# Nanobody replacements against a two-component sensor kinase

The starting design is a 117-residue nanobody that sits across a mostly helical surface of a two-component sensor kinase/response regulator from Enterobacteriaceae. The target sequence may represent only one domain of that protein. Every structure and every effect on binding described here comes from computation, and none has been measured.

Target sequence: MTPEVNEIVVNPNATLDWQLALRQAAGKTDLARDMLQMLLDFLPEVRNKVEEQLVGENPEGLVDLIHKLHGSCGYSGVPRMKNLCQLIEQQLRSGTKEEDLEPELLELLDEMDNVAREASKILGNGRLVE

Starting nanobody: QVQLQESGGGLVQPGGSLRLSCAASGSTSSVDLYGWYRQAPGKQRELVAAILTEDVTMYADSVKGRFTISRDNAKNTVYLQMNSLKPEDTAVYYCTALVLAADPQYWGQGTQVTVSS

A model of the two together, with the target as the first chain:
Amino acid sequence: MTPEVNEIVVNPNATLDWQLALRQAAGKTDLARDMLQMLLDFLPEVRNKVEEQLVGENPEGLVDLIHKLHGSCGYSGVPRMKNLCQLIEQQLRSGTKEEDLEPELLELLDEMDNVAREASKILGNGRLVE
Amino acid sequence: QVQLQESGGGLVQPGGSLRLSCAASGSTSSVDLYGWYRQAPGKQRELVAAILTEDVTMYADSVKGRFTISRDNAKNTVYLQMNSLKPEDTAVYYCTALVLAADPQYWGQGTQVTVSS
Repeated sequence: MTPEVNEIVVNPNATLDWQLALRQAAGKTDLARDMLQMLLDFLPEVRNKVEEQLVGENPEGLVDLIHKLHGSCGYSGVPRMKNLCQLIEQQLRSGTKEEDLEPELLELLDEMDNVAREASKILGNGRLVE
Repeated sequence: QVQLQESGGGLVQPGGSLRLSCAASGSTSSVDLYGWYRQAPGKQRELVAAILTEDVTMYADSVKGRFTISRDNAKNTVYLQMNSLKPEDTAVYYCTALVLAADPQYWGQGTQVTVSS
């Protein structure tokens, strides 16, 4: 039997991959849960900025906020949202205008909802209390 | 190997501020994440702030807006600026470092923060 080692992306379209989250936290379950919760706590701020962009307000700092979300996704087992953030950030830094990425931004908003829904199953009603 | 030494804890009144420092030494170029955990008496340790690659920061809701994690790579030092401190922040604060390639999570010895009137 060959152990599965370093399967980088088993399903790049998965909303939440808890096995990936555990690997990205070096097998430390408490750390993986903390990182996922911190990601969830950050999502409303990103949502607000994306929504401002989608209604034409052209807020400052969108690319920096997407970068922060992208980094946070790297330790939280959320491959689909991570890939969306990566695409959006790469396009924005290469000069693509925000209005030309509205389909991707809408997709990101939808994926934030998907992540929140799936993460609630792992975290229950929040952090474990002990 | 990474060694971590915390400093900057102490007794402070509610509403006050403290800055914790964590001096890192050893194989620090391999560290993927630095963080601050805290443990209050009778409670589990909880992660309150993390600083990731490219200086991406994350915070627990209970400290967001009051605590700031930062890093000075030239000094190999991680900081936790704690403002608007509350009695609930009373805990031993531990600096931690995660090295994904090497498996272990490294810990400092802890520094006591006490918020009391």

Residues are numbered sequentially along each chain, without an antibody numbering scheme. In CDR2, the binder's Leu52 rests on target Met35 and Tyr75, Glu54 meets His67, and Val56 lies against Lys68 and Gly71. Met58 of the same loop reaches target Met35, Met38, Leu39 and Ser72. Leu33 of CDR1 also touches target Met35, while in CDR3 Leu98 covers target Leu31 and Leu100 contacts Gln24 and Tyr75.

The framework takes part too. Its Leu47 lies on target Asp34 and Met38, its Lys64 hydrogen-bonds to the backbone of target Asp41, and its Asp61 sits against that same aspartate despite their like charges.

All replacements are in the nanobody. Each mutant is made from, and compared with, the best design so far, called the reference.

## 1. Asp103Ile

Asp103, in CDR3, only grazes Ala26 and Lys28 in a loop of the target. Replacing it with isoleucine is predicted to be deleterious, and the starting design remains the reference.

The mutant has no reliably modelled pose, so its contacts are unknown. A branched hydrocarbon may be ill suited to a peripheral position where a small polar group can interact with water or nearby backbone.

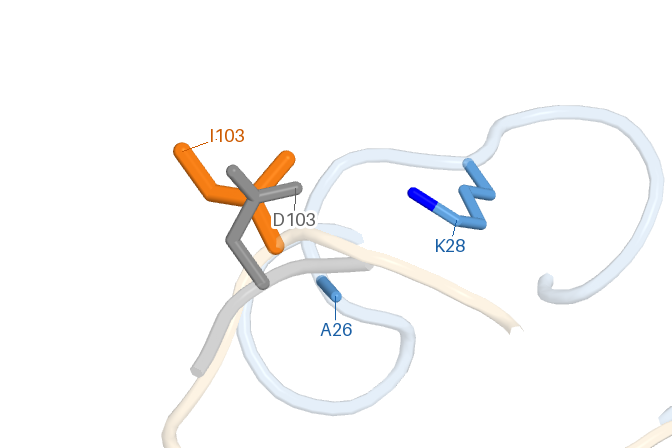
Asp103Ile overlaid on the reference pose near target Ala26 and Lys28, with the old side chain in gray, the new one in orange and target residues in blue. The close-ups each come from a single predicted structure, whose polar contacts are dashed; some don't hold up in repeat predictions, and the text doesn't count them.

## 2. Glu54Asp

Glu54 of CDR2 lies against target His67, and aspartate keeps its charge on a side chain one carbon shorter. The mutant is predicted to bind more tightly and becomes the reference.

Asp54 makes only slight contact with His67, and the binder's Leu33 shifts from target Met35 to Tyr75. These contacts do not clearly explain the gain. Possibly the shorter acid costs less flexibility on binding or lets the loop settle differently.

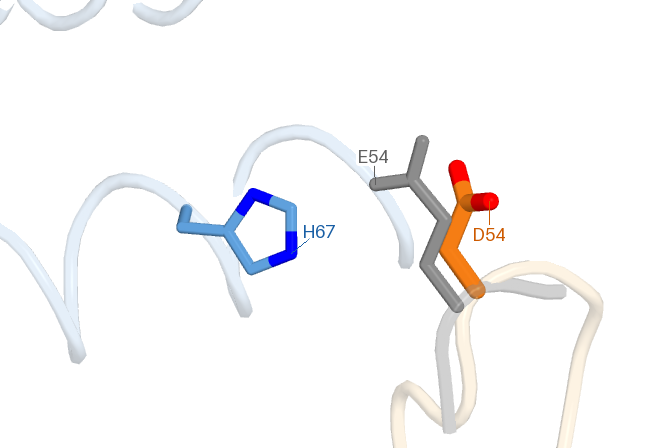
Glu54Asp beside target His67.

## 3. Val56Ile/Ala102Glu

Val56 of CDR2 sits on target Lys68 and Gly71, while Ala102 of CDR3 just brushes target Ala26. With isoleucine and glutamate in their places, the nanobody is predicted to bind far more weakly.

No dependable complex emerges. The extra carbon at 56 could crowd the target helix, or the new charge at 102 could be poorly placed, but this mutant cannot separate the two.

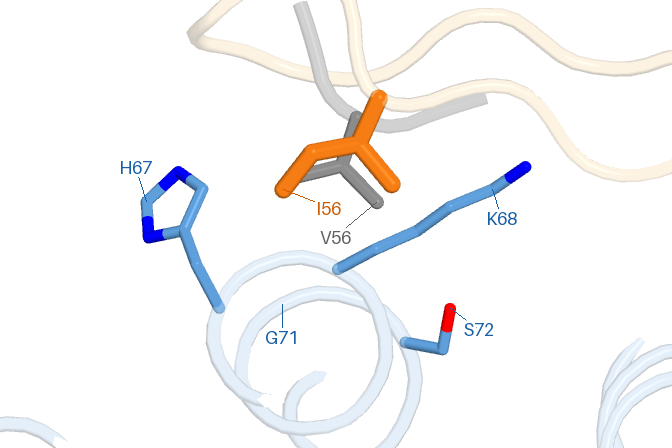
Val56Ile among target His67, Lys68, Gly71 and Ser72.

## 4. Val56Trp

Here Val56 alone changes, putting a large aromatic ring where valine meets target Lys68 and Gly71. The replacement is predicted to be strongly deleterious.

The mutant cannot be placed on the target with confidence. Glycine has no side chain, so a residue facing Gly71 comes close to the helix backbone, and there is probably too little room for an indole.

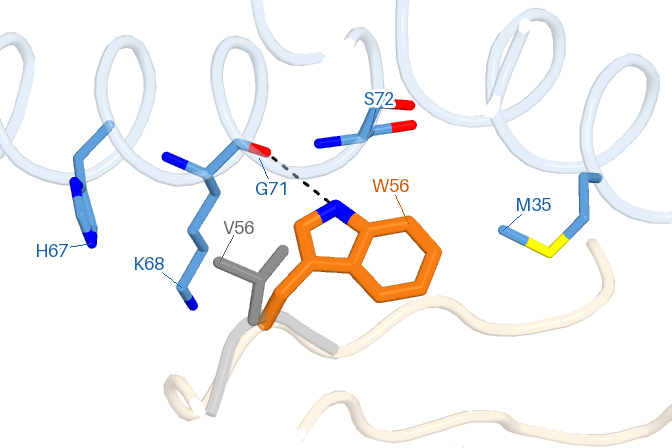
Val56Trp with target Met35, His67, Lys68, Gly71 and Ser72.

## 5. Val56Ala

Alanine removes the two methyl groups that Val56 presents to target Lys68 and Gly71. This mutant is predicted to bind much more weakly than the reference.

Its position on the target is uncertain. Taken with tryptophan, the result suggests a narrow size requirement, with alanine likely too small to fill the shallow space beside the lysine's aliphatic stem.

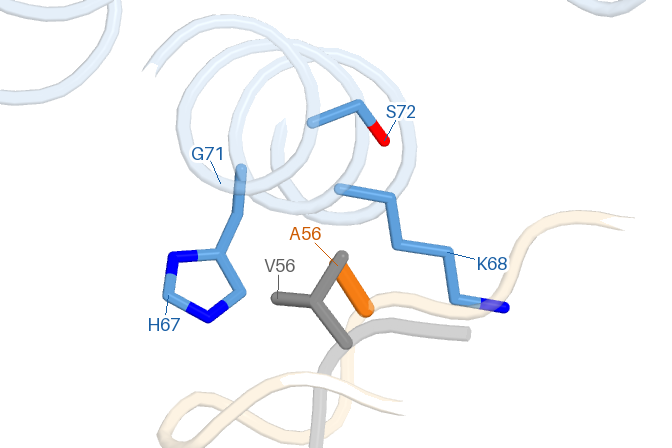
Val56Ala next to target His67, Lys68, Gly71 and Ser72.

## 6. Asp54Asn

Asp54 lightly touches target His67, and asparagine offers nearly the same shape without the charge. The change is predicted to be highly deleterious, so aspartate stays.

There is no trustworthy pose to inspect. Both glutamate and aspartate support a modelled complex, which suggests that the negative charge matters more than the sparse contact implies. Target Lys68, and His67 if protonated, could favor an acid nearby.

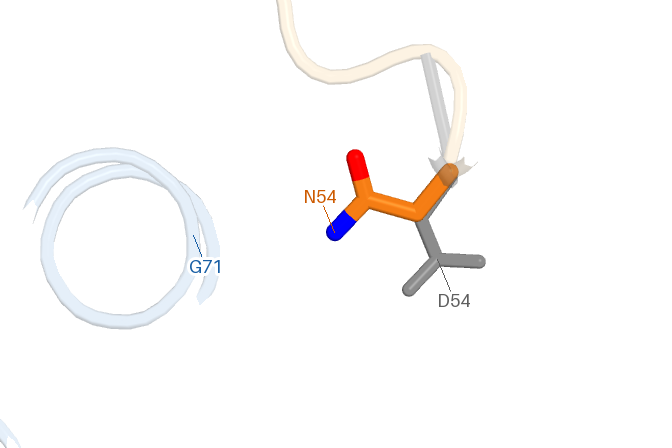
Asp54Asn shown with target Gly71.

## 7. Thr53Phe/Leu98Ile

Thr53 of CDR2 skims target Tyr75, and Leu98 of CDR3 rests on target Ala25, Ala26 and Leu31. The double mutant is predicted to bind far more weakly.

The model settles on no clear arrangement. Phenylalanine may be too bulky beside Tyr75, and isoleucine, which branches closer to the backbone, may fit the hydrophobic patch less well than leucine. Either replacement, or both, could be responsible.

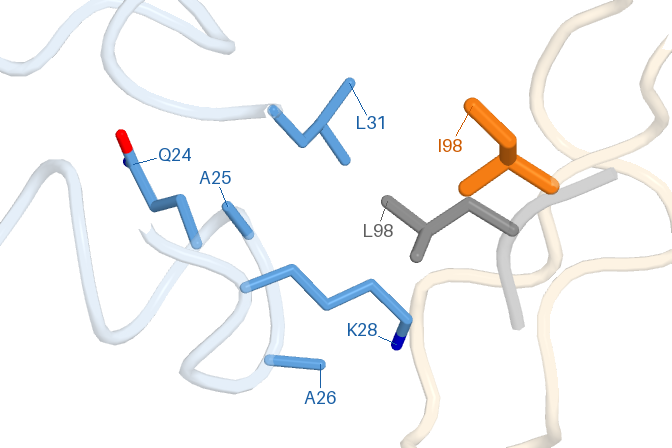
Leu98Ile near target Gln24, Ala25, Ala26, Lys28 and Leu31.

## 8. Val56Asp

Aspartate puts a negative charge where Val56 contacts target Lys68 and Gly71. Predicted binding is much weaker, and the reference is unchanged.

A salt bridge to Lys68 might seem possible, but no credible pose supports one. The site probably calls for nonpolar contact, and a carboxylate pressed against the helix would lose water without an assured partner.

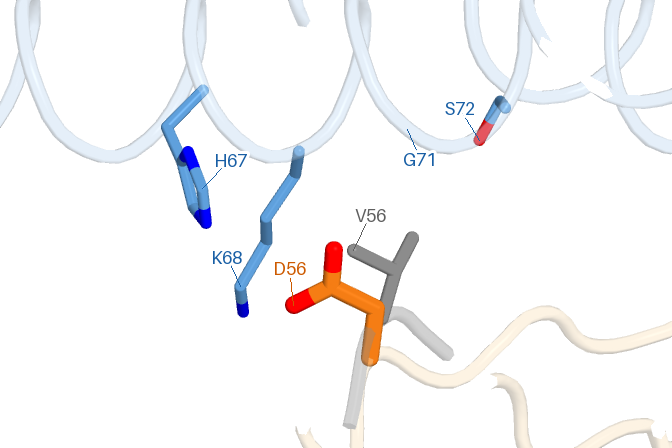
Val56Asp alongside target His67, Lys68, Gly71 and Ser72.

## 9. Val56Pro

Proline is nonpolar and close in size to Val56, the residue lying on target Lys68 and Gly71. This replacement is predicted to be severely deleterious.

Again the binding geometry is unresolved. Proline removes a backbone NH and restricts the chain, which may distort CDR2. Together, the variants at 56 suggest that size, nonpolar character and backbone shape all count.

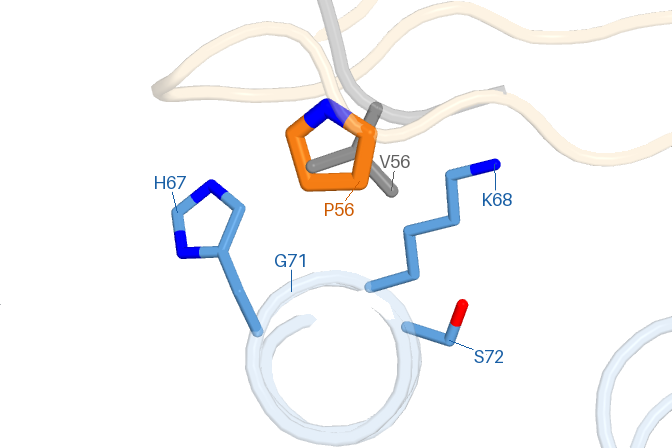
Val56Pro against target His67, Lys68, Gly71 and Ser72.

## 10. Leu52Tyr

Leu52 of CDR2 leans on target Tyr75 in the reference. With tyrosine at 52, the mutant is predicted to bind far more weakly.

No convincing complex is obtained, so there is no evidence that the two rings stack. A long, rigid aromatic side chain plausibly overfills a space that leucine fits.

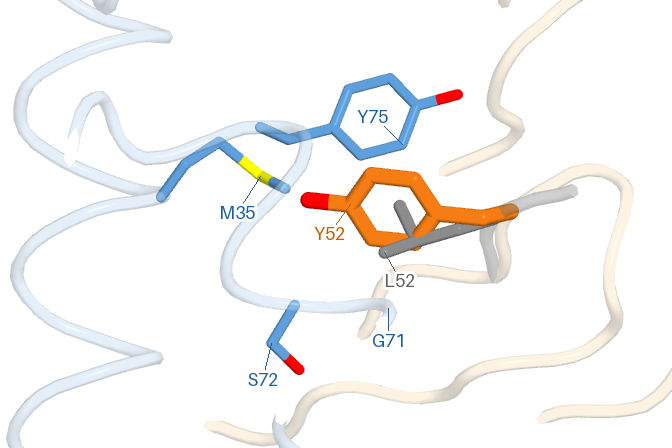
Leu52Tyr overlaid on the reference pose, with target Met35, Gly71, Ser72 and Tyr75.

## 11. Tyr59Phe

Tyr59, at the end of CDR2, has glancing contacts with target Met38 and Asp41. Removing its hydroxyl is predicted to be neutral, and the reference keeps tyrosine.

Phe59 still grazes Met38 but no longer reaches Asp41, and the binder's Leu33 moves from target Tyr75 back to Met35. The hydroxyl appears to contribute little at this edge of the interface.

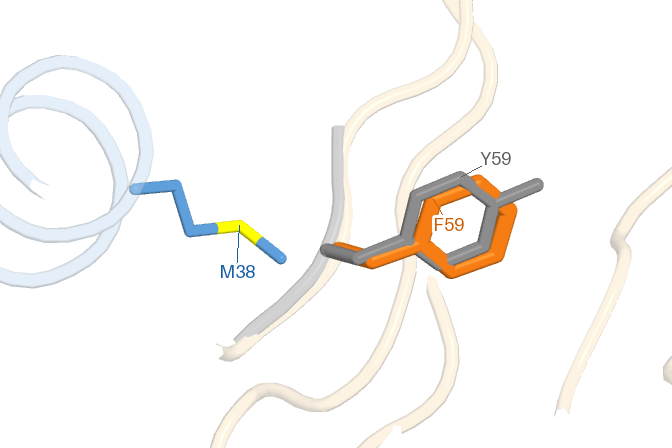
Tyr59Phe near target Met38.

## 12. Pro104Glu

Pro104 of CDR3 has no consistent contact with the target. The glutamate mutant is predicted to bind much more tightly and takes over as the reference.

Glu104 itself only brushes target Ala26, but other contacts appear. The binder's Gln105 now lies against target Lys28, Leu52 reaches Ser72, and Leu33 adds Met35. Removing proline may free CDR3 to sit better, and the acid may benefit from the positive charge of Lys28, although no salt bridge is seen. The gain seems largely indirect.

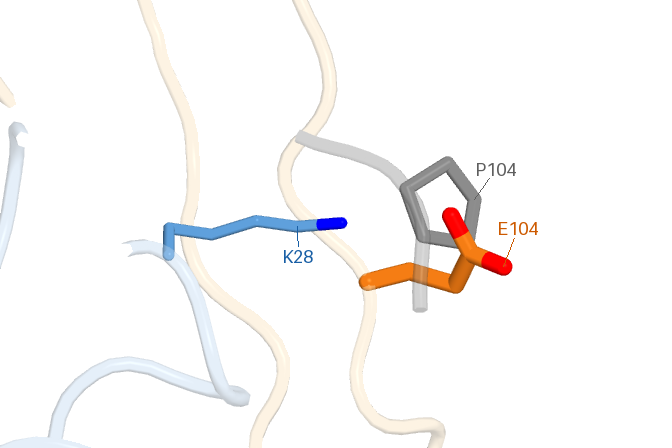
Pro104Glu near target Lys28.

## 13. Asp32Val/Leu100Phe

Asp32 of CDR1 contacts target Tyr75 and hydrogen-bonds to it through the backbone, while Leu100 of CDR3 covers target Gln24, Ala25 and Ala26. Together, the replacements are predicted to be strongly deleterious.

Val32 still touches Tyr75 but lacks the hydrogen bond, and Phe100 keeps only Ala26. The binder's Leu33 loses target Tyr75 and Leu52 loses Ser72. Two gains, Met58 on target Met35 and a backbone hydrogen bond between Asp103 and target Lys28, apparently do not compensate. A poorer fit in both loops is plausible, but neither replacement is isolated.

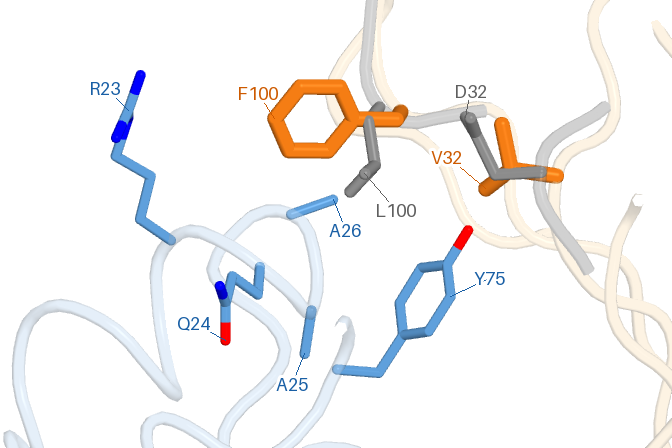
Leu100Phe and Asp32Val with target Arg23, Gln24, Ala25, Ala26 and Tyr75.

## 14. Gln105Glu

Gln105 of CDR3 rests against target Lys28, and glutamate gives it the opposite charge to that lysine. The mutant is predicted to bind more weakly, so glutamine is retained.

Glu105 only skims Lys28 and Leu31. The framework's Tyr37 loses both its hydrogen bond and its packing with target Asp34, and Leu52 leaves Ser72, though Met58 gains Met35. A third consecutive acid after Asp103 and Glu104 may disturb the loop through repulsion. A nearby opposite charge does not guarantee a useful pair.

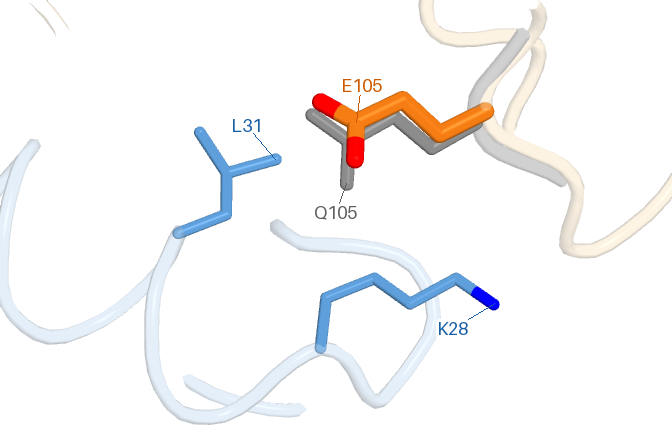
Gln105Glu beside target Lys28 and Leu31.

## 15. Met58Leu

Met58 of CDR2 reaches target Met38, Leu39 and Ser72. Exchanging it for the shorter, branched leucine is predicted to be neutral, and the reference stands.

Leu58 keeps Met38 and Ser72 but gives up Leu39. The binder's Leu52 shifts from target Ser72 to Gly71, and Leu98 gains Tyr75. This patch seems to accept either medium-sized hydrophobic residue, with small adjustments around it.

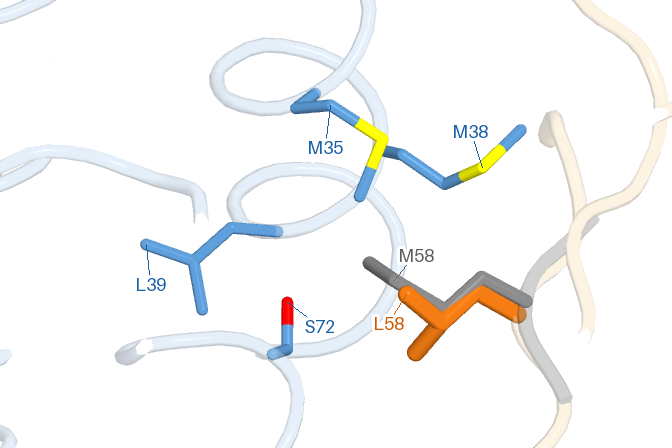
Met58Leu among target Met35, Met38, Leu39 and Ser72.

## 16. Leu33Ile/Leu52Phe

Leu33 of CDR1 touches target Met35 and Tyr75, and Leu52 of CDR2 touches target Ser72 and Tyr75. This pair of replacements is predicted to weaken binding greatly.

Ile33 retains only Met35, and Phe52 only Tyr75. The binder's Asp32 loses its contact and backbone hydrogen bond with Tyr75, and Lys64 loses its bond to target Asp41, while Val56 gains Gly71. Such scattered changes suggest that the whole nanobody shifts. An oversized ring at 52 would agree with the Leu52Tyr result, but Ile33 may share the responsibility.

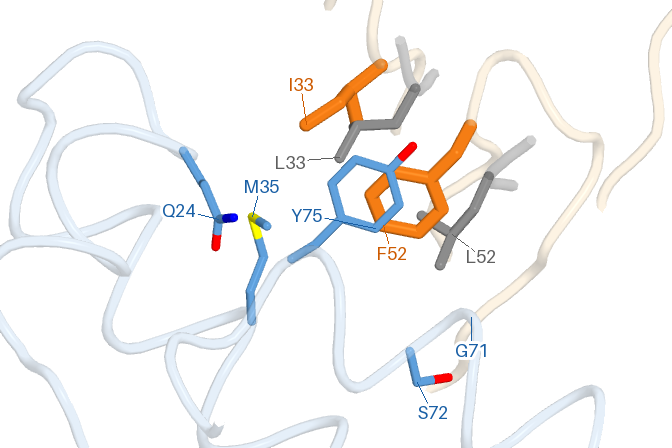
Leu52Phe and Leu33Ile with target Gln24, Met35, Gly71, Ser72 and Tyr75.

## 17. Thr53Pro/Asp103Asn

Thr53 of CDR2 makes marginal contact with target Tyr75, as Asp103 of CDR3 does with target Ala26 and Lys28. The combination is predicted to be beneficial and becomes the reference.

Pro53 now sits against Tyr75 and Asn103 against Ala26. The binder's Asp54 gains a hydrogen bond to target His67, Leu52 adds Met35, and Met58 reaches Phe42. In exchange, Asp32 loses its backbone hydrogen bond to Tyr75 and Leu100 leaves Ala25. Proline may steady CDR2 while offering a compact surface to the aromatic ring. Asparagine, unlike isoleucine, keeps 103 polar, and it may ease repulsion with Glu104. Their separate contributions are unknown.

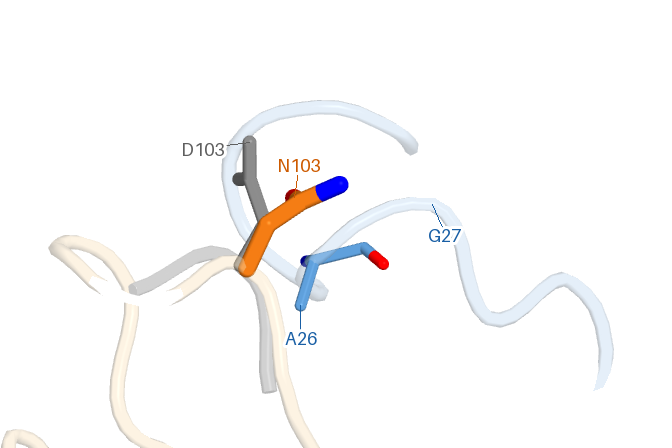
Asp103Asn beside target Ala26 and Gly27.

## The final design and what the target favors

The best design overall is Thr53Pro/Glu54Asp/Asp103Asn/Pro104Glu. It is predicted to bind far more tightly than the starting nanobody, and its interface is modelled with confidence.

Final nanobody: QVQLQESGGGLVQPGGSLRLSCAASGSTSSVDLYGWYRQAPGKQRELVAAILPDDVTMYADSVKGRFTISRDNAKNTVYLQMNSLKPEDTAVYYCTALVLAANEQYWGQGTQVTVSS

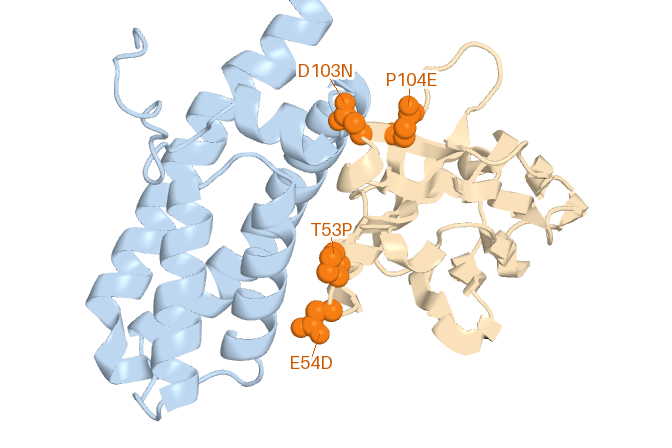
The whole final complex, with the target in pale blue, the binder in pale orange and side chains that differ from the start as orange spheres.

The predictions favor compact nonpolar side chains over the target's helices. The binder's Leu33, Leu52 and Pro53 gather around target Tyr75, with both leucines also on Met35. Binder position 58 accepts methionine or leucine against target Met38 and Ser72. Beside target Lys68, position 56 favors valine over tryptophan, alanine, aspartate and proline. Position 54 favors an acid near target His67, preferably aspartate.

In CDR3, the binder's Leu98 and Leu100 cover the target surface around Gln24, Ala25, Ala26 and Leu31, though neither is varied alone. Next to the target loop from Ala26 to Lys28, the predictions favor a small polar residue at 103, glutamate over proline at 104, and neutral glutamine at 105. The framework completes the interface through Tyr37 and Leu47 at target Asp34 and Lys64 at target Asp41. The like-charge contact between binder Asp61 and target Asp41 remains untested.

Added bulk is the main thing to avoid. Every mutant placing an aromatic ring at 52, 53, 56 or 100 is predicted to bind much more weakly, although only those at 52 and 56 are tested singly. The predictions also argue against neutralizing Asp54, placing isoleucine at 103, or adding an acid at 56 or 105 simply because a target lysine is close.